The target is rat Cystatin-12: KFIEIDKNEEEFAMSMEHVLFHFNENQNDDFAYKFLRVRRSLRKKYTQKYLVDLEMGRTLCGKYDEDIDNCPLQEGPGEKKVRCTYIVETRVWVTEFTILNSTCVQT

The starting design is a 68-residue minibinder: MGYYRLYRATLEAKKEMEKYDLTPKEAYELAKKLIKKYRLSEENSKKMFRYGKGILADVNEKRRAAAQ

A model of the two together, with the target as the first chain:
């Protein structure tokens, strides 16, 4: 039912940014996380439901800094990485994203 | 990666339009402000205007429905 799609497709890419923003808003860590890699990029056939499977890593920047993409990752003792799998229903044209399911594990 | 700033700009636009009842002209000016604030590329600026129109229409439809 889920088919592999290009992770750079606009709707998937915007879904990725949404789940990253959501993760940073809802986790207790004071440091912002950024993308490390996309493990799976899938879409449920005939729908706008996406499976977003990604790794995120803790940066040296705070959660409310404007330029997280350019923040260095914490390494050594401060290193922390998570892998999260999200099911997201996306209406990108109205900036509406609904996280239907999320599972995260520290890696 | 190149979508981080576009996402943040569209999210901020949506929040503003949900909070205030903007006219189409005001929504256009908001989009211009956010393009500048988030330093969007020319390509993403075109997307920002497209998304802004969509967001405004959706927010207004929801307001209309809630008023009934």

The site spans a target helix, carrying E10, A13, M14, E17, H18 and F21, and a stretch of strand and loop running from R91 to F97. Binder Y3, in the opening loop, and Y4, L6, Y7, R8 and L11, in helix 1, cover the target helix, while binder K14 reaches target T95. Binder helix 3 runs across both parts of the site: its K47, R50 and Y51 meet target E10, and its Y51, I55, D58 and K62 lie along target R91 to E96.

All structures and binding effects described here are computed predictions, however plausible, and none has been measured. Each mutant is made from the best design so far, called the parent, and compared with it.

## Mutant 1: R50K

R50K leaves computed binding about the same, and the parent stays. The arginine, in binder helix 3, forms a salt bridge with target E10, whereas the lysine finds no stable partner. Binder K47 and Y51 also engage that glutamate, which may make this bridge dispensable.

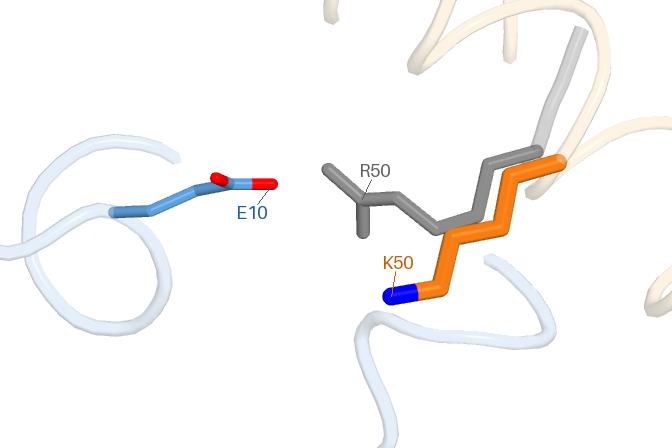
R50K beside target E10, with the old side chain in gray, the new one in orange and the target in blue. The close-ups each come from a single predicted structure, whose polar contacts are dashed; some don't hold up in repeat predictions, and the text doesn't count them.

## Mutant 2: T10A/K14L/K15R

With T10A/K14L/K15R, all in helix 1, computed binding holds level, so the set is not kept. Binder L14 still rests against target T95 but cannot donate the lysine's hydrogen bond to its backbone. Binder A10 settles against T95, and R15 grazes target F21 and E25. Elsewhere, binder K47 loses its salt bridge to target E10. Gains and losses may cancel, so this does not show that each substitution is harmless.

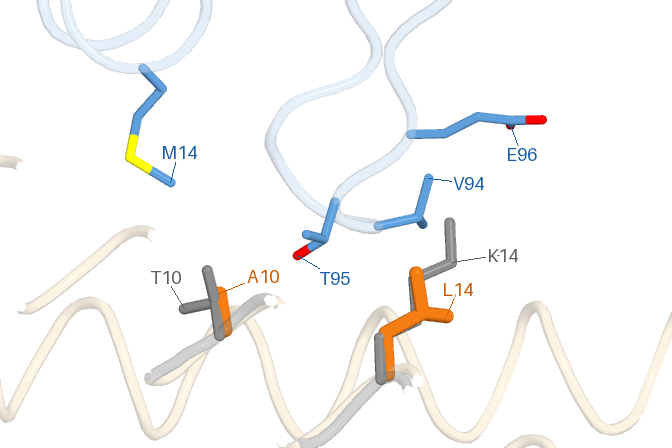
K14L and T10A with target M14, V94, T95 and E96.

## Mutant 3: K62I

Computed binding goes down with K62I, and the lysine stays. In helix 3, binder K62 pairs with target E96 while sitting near the like charge of target R91. Isoleucine removes both attraction and repulsion and makes no lasting contact of its own. The salt bridge from binder D58 to target R91 also disappears. Although binder K14 picks up target E96, the original network of charges appears to be worth more.

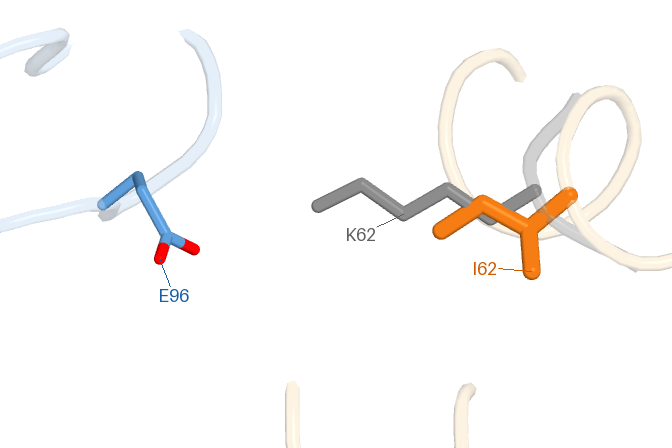
K62I beside target E96.

## Mutant 4: G54N

G54N sends computed binding up, and this mutant becomes the parent. The glycine in helix 3 only brushes target W93 and V94, while asparagine reaches far enough to hydrogen-bond to the W93 backbone. Loops often leave backbone groups available to a partner, and gaining a hold on this one plausibly explains the improvement, even though binder Y4 loses its backbone hydrogen bond to target E17.

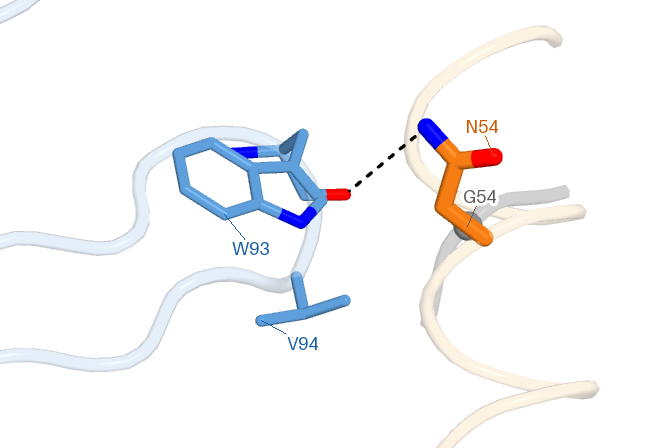
G54N beside target W93 and V94.

## Mutant 5: Y3F

Y3F makes no real difference to computed binding and is not adopted. Either ring, in the binder's opening loop, lies against target E10, A13 and M14, and binder Y4 regains its backbone bond to target E17. The tyrosine hydroxyl seems to add little to what the ring provides.

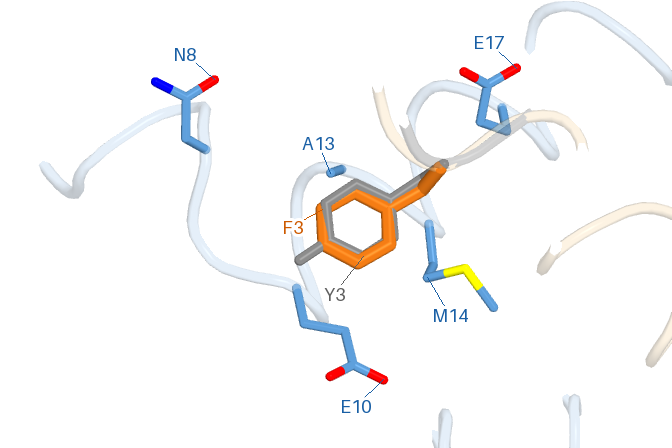
Y3F with target N8, E10, A13, M14 and E17.

## Mutant 6: R8A/K47N/N54L

Computed binding goes down sharply for R8A/K47N/N54L, which is discarded. In the parent, binder R8 leans on target F21, K47 forms a salt bridge with target E10, and N54 bonds to the target W93 backbone. The mutant cannot be placed reliably on the target, so its contacts are unknown. Disturbing several parts of the interface together may be too much, but no single substitution can be blamed.

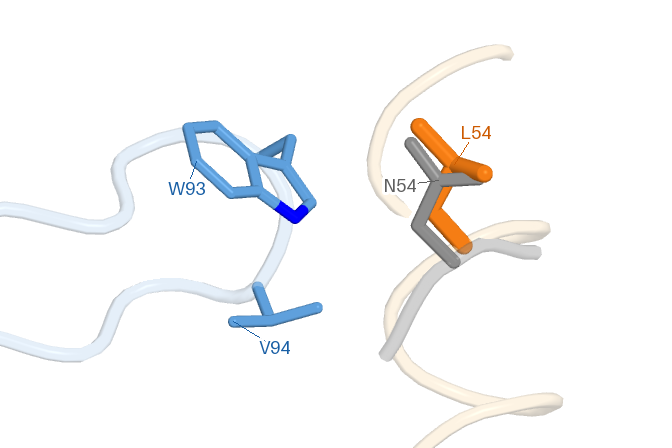
N54L with target W93 and V94.

## Mutant 7: K14M/K47Y

K14M/K47Y drives computed binding far down, and the parent is retained. Binder M14 still touches target T95 and binder Y47 still touches target E10, but the backbone hydrogen bond and the salt bridge made by the lysines are gone. Binder N54 also loses its bond to target W93. This suggests that simple contact cannot replace those polar interactions, though the share due to each substitution is unresolved.

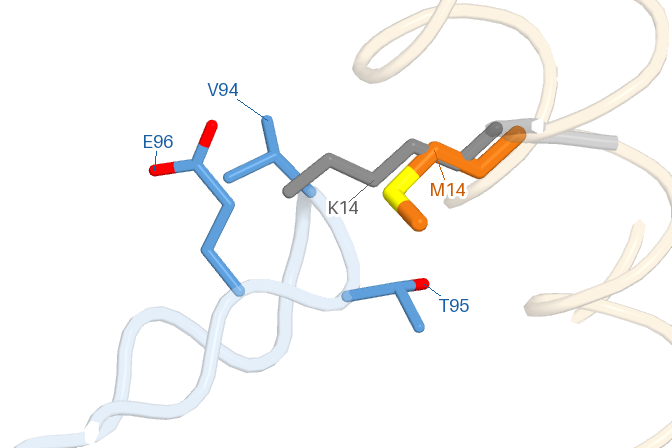
K14M beside target V94, T95 and E96.

## Mutant 8: E43D/D58E

With E43D/D58E in helix 3, computed binding goes down, so neither is kept. Binder position 43 has no persistent contact in either form. Binder E58, like the aspartate, pairs with target R91, touches V94 and lies near the negative E96. Elsewhere, binder Y51 and I55 lose their packing against target E10 and T95 respectively, while binder K14 gains a salt bridge to target E96. The altered side-chain lengths may shift the fit, but these mixed changes give no clear explanation.

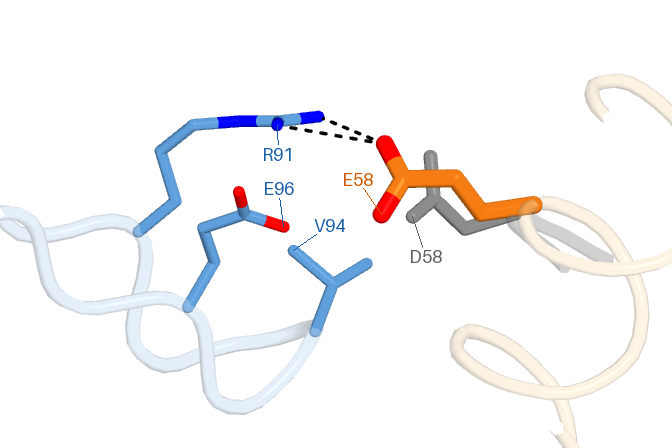
D58E with target R91, V94 and E96.

## Mutant 9: K37R

Computed binding is essentially unmoved by K37R, and the parent stands. This position is in binder helix 2, where neither residue engages the target, and the charge is preserved. Some packing lapses elsewhere, including binder L6 against target M14 and binder R8 against target F21, at no evident cost.

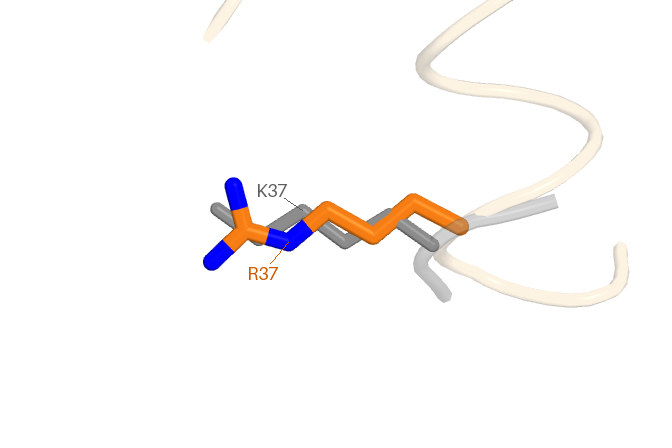
K37R, with no target residue near enough to draw.

## Mutant 10: R5K/T10L

Computed binding goes up with R5K/T10L, and both helix 1 substitutions enter the parent. Binder position 5 makes no sustained contact before or after. At position 10, threonine both touches and hydrogen-bonds to target T95, and leucine keeps only the packing. Leucine favors a helix more than threonine does, which could help, but the contacts do not explain the gain and neither substitution is tested alone on this parent.

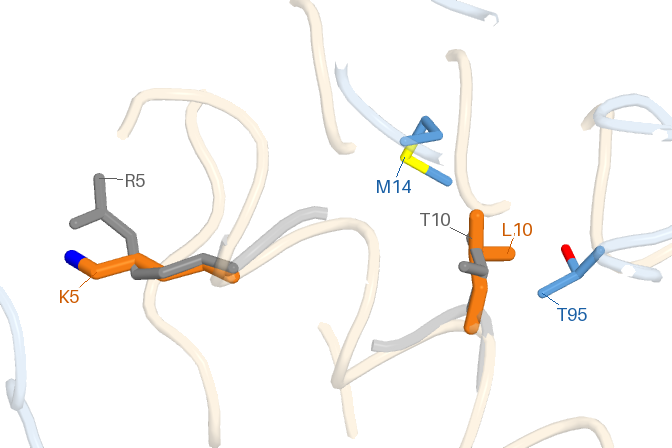
T10L and R5K with target M14 and T95.

## Mutant 11: E18Q/K46E

E18Q/K46E leaves computed binding where it was and is set aside. These binder positions, in helices 1 and 3, have no regular partner on the target in either design, although binder K14 gains a hydrogen bond to the target V94 backbone. Changes of charge seem to be tolerated here, outside the contact surface.

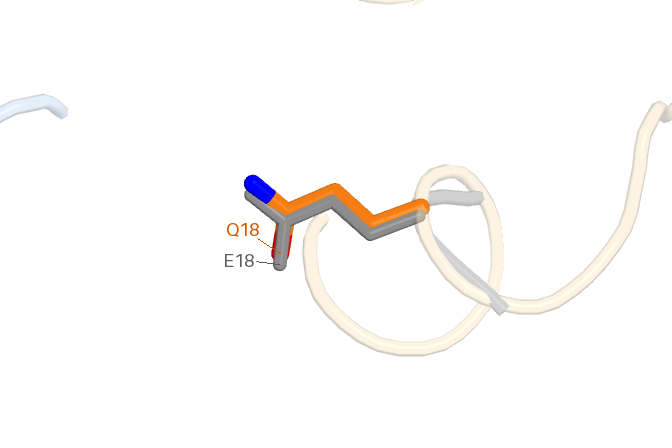
E18Q, with no target residue within drawing range.

## Mutant 12: L10S

After L10S, computed binding is about the same, and leucine remains in the parent. Serine touches target T95 and restores a hydrogen bond to it, while several packing contacts shift elsewhere. Since a small polar residue does as well as leucine, hydrophobic bulk at binder position 10 is an unlikely explanation for the gain with R5K/T10L.

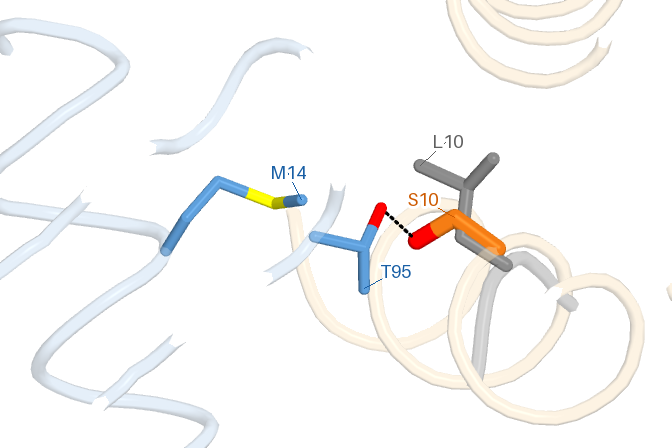
L10S beside target M14 and T95.

## Mutant 13: M1N

M1N produces no appreciable change in computed binding and is not carried forward. The binder's first residue goes from skimming target E17 and D69 to hydrogen-bonding with E17. A bond at a chain end may earn little, because such residues are often mobile and water competes for the same groups.

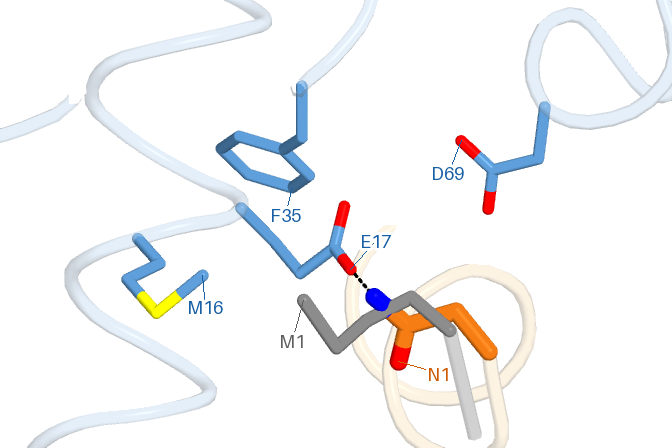
M1N with target M16, E17, F35 and D69.

## Mutant 14: K14L

On its own, K14L brings computed binding down, so the lysine is kept. Its hydrogen bond to the target T95 backbone is lost, and leucine scarcely reaches that residue. This supports a role for the long, amine-tipped side chain and agrees with the drop for K14M/K47Y. The same substitution passes without net loss in T10A/K14L/K15R, where leucine stays against T95, so its cost probably depends on the surrounding residues.

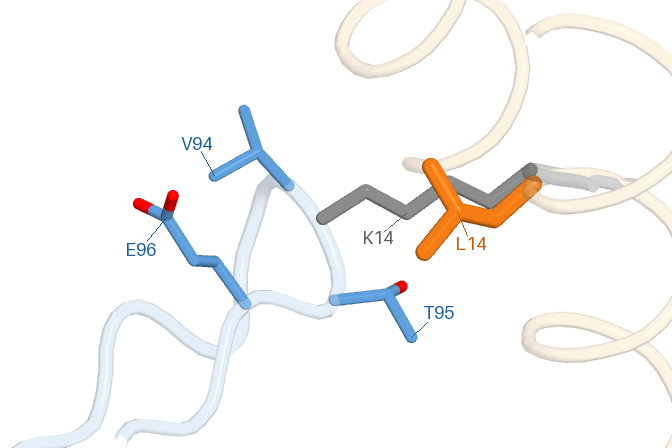
K14L beside target V94, T95 and E96.

## Mutant 15: Y3N/R8V/Y51F

For Y3N/R8V/Y51F, computed binding goes down a long way, and the parent is unchanged. Binder N3 touches target M14 and E17 but gives up the ring's coverage of target E10 and A13. Binder V8 no longer reaches target F21. Binder F51 still lies against target E10 and W93, but lacks the hydroxyl that bonded to E10. Any of these losses could matter, and a renewed salt bridge from binder R50 to target E10 does not make up for them.

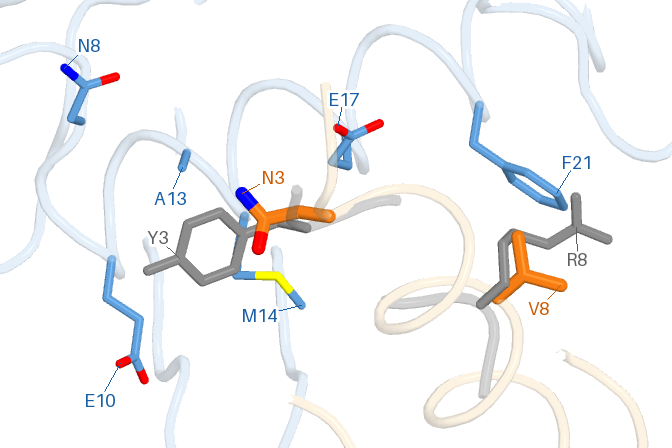
Y3N and R8V with target E10, A13, M14, E17 and F21.

## Mutant 16: A27G/K33R/N44F

A27G/K33R/N44F takes computed binding up and becomes the parent. Binder positions 27 and 33 are in helix 2 and position 44 is in helix 3, and none holds a contact with the target before or after. At the interface, binder D58 loses its salt bridge to target R91. The contacts do not account for the gain, which may arise within the binder's own fold.

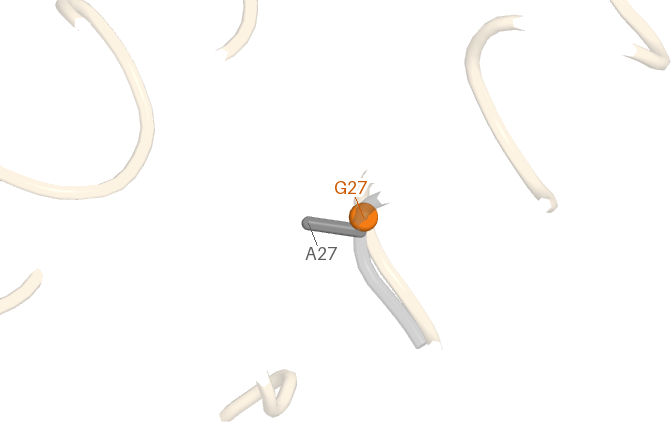
A27G, with no target residue close enough to show.

## Mutant 17: G27A/N54F

Computed binding stays roughly level with G27A/N54F, so the parent stands. Binder position 27 remains out of contact, while F54 trades the hydrogen bond to the target W93 backbone for packing against that residue. Binder D58 regains its bridge to target R91, and binder I55 slips off target T95. Position 54 may be able to engage W93 in either way, though the accompanying reversion could mask a difference.

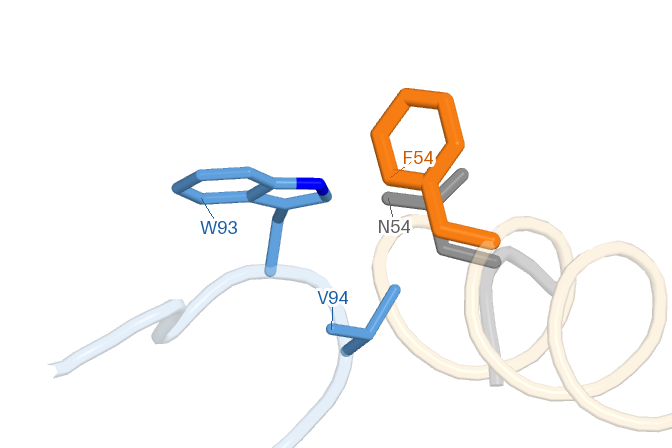
N54F beside target W93 and V94.

## The final design

The best design is mutant 16, which carries R5K/T10L/A27G/K33R/N44F/G54N relative to the start. Its computed binding is far above that of the starting design, and its interface is predicted with confidence.

Its sequence is: MGYYKLYRALLEAKKEMEKYDLTPKEGYELAKRLIKKYRLSEEFSKKMFRYGKNILADVNEKRRAAAQ

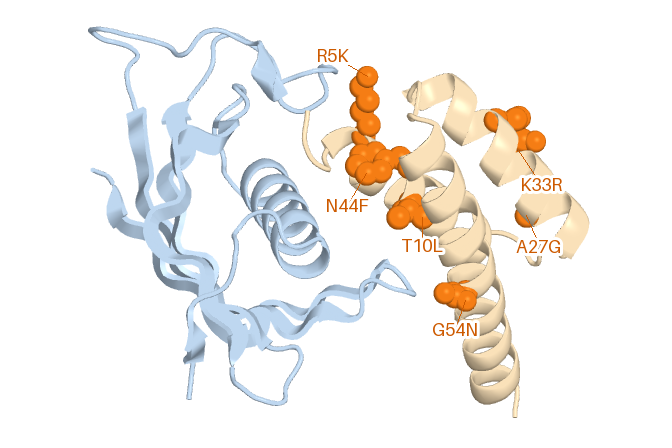
The whole final complex, with the target in pale blue, the binder in pale orange and side chains that differ from the start as orange spheres.

## What this target wants

Along the target helix, the predictions favor a layer of aromatic side chains. Binder position 3 covers target E10, A13 and M14 about equally well as tyrosine or phenylalanine. Binder Y4 meets target E17, binder Y7 lies among target M14, E17, H18, F21 and F97, and binder R8 and L11 rest on target F21. Y4, Y7 and L11 are never varied, so their importance is inferred from structure alone. Target E10 is met by the positive charge of binder K47 and the hydroxyl of binder Y51. Both are worth keeping, although each is replaced only alongside other substitutions.

Along the target's strand and loop, the predictions favor lysine at binder position 14 to reach the target T95 backbone, and lysine at 62 to pair with target E96. Binder position 54 benefits from a side chain that engages target W93: asparagine improves on glycine, and phenylalanine may serve too. Binder I55 and D58 cover target V94, and position 10 accepts leucine or serine.

The main things to avoid are hydrophobic replacements for binder K14 or K62 and combinations that strip several interface contacts at once. Even the charge-preserving E43D/D58E lowers predicted binding. Positions outside the interface are often tolerant, and some are worth exploring, since computed binding can go up without any new contact with the target.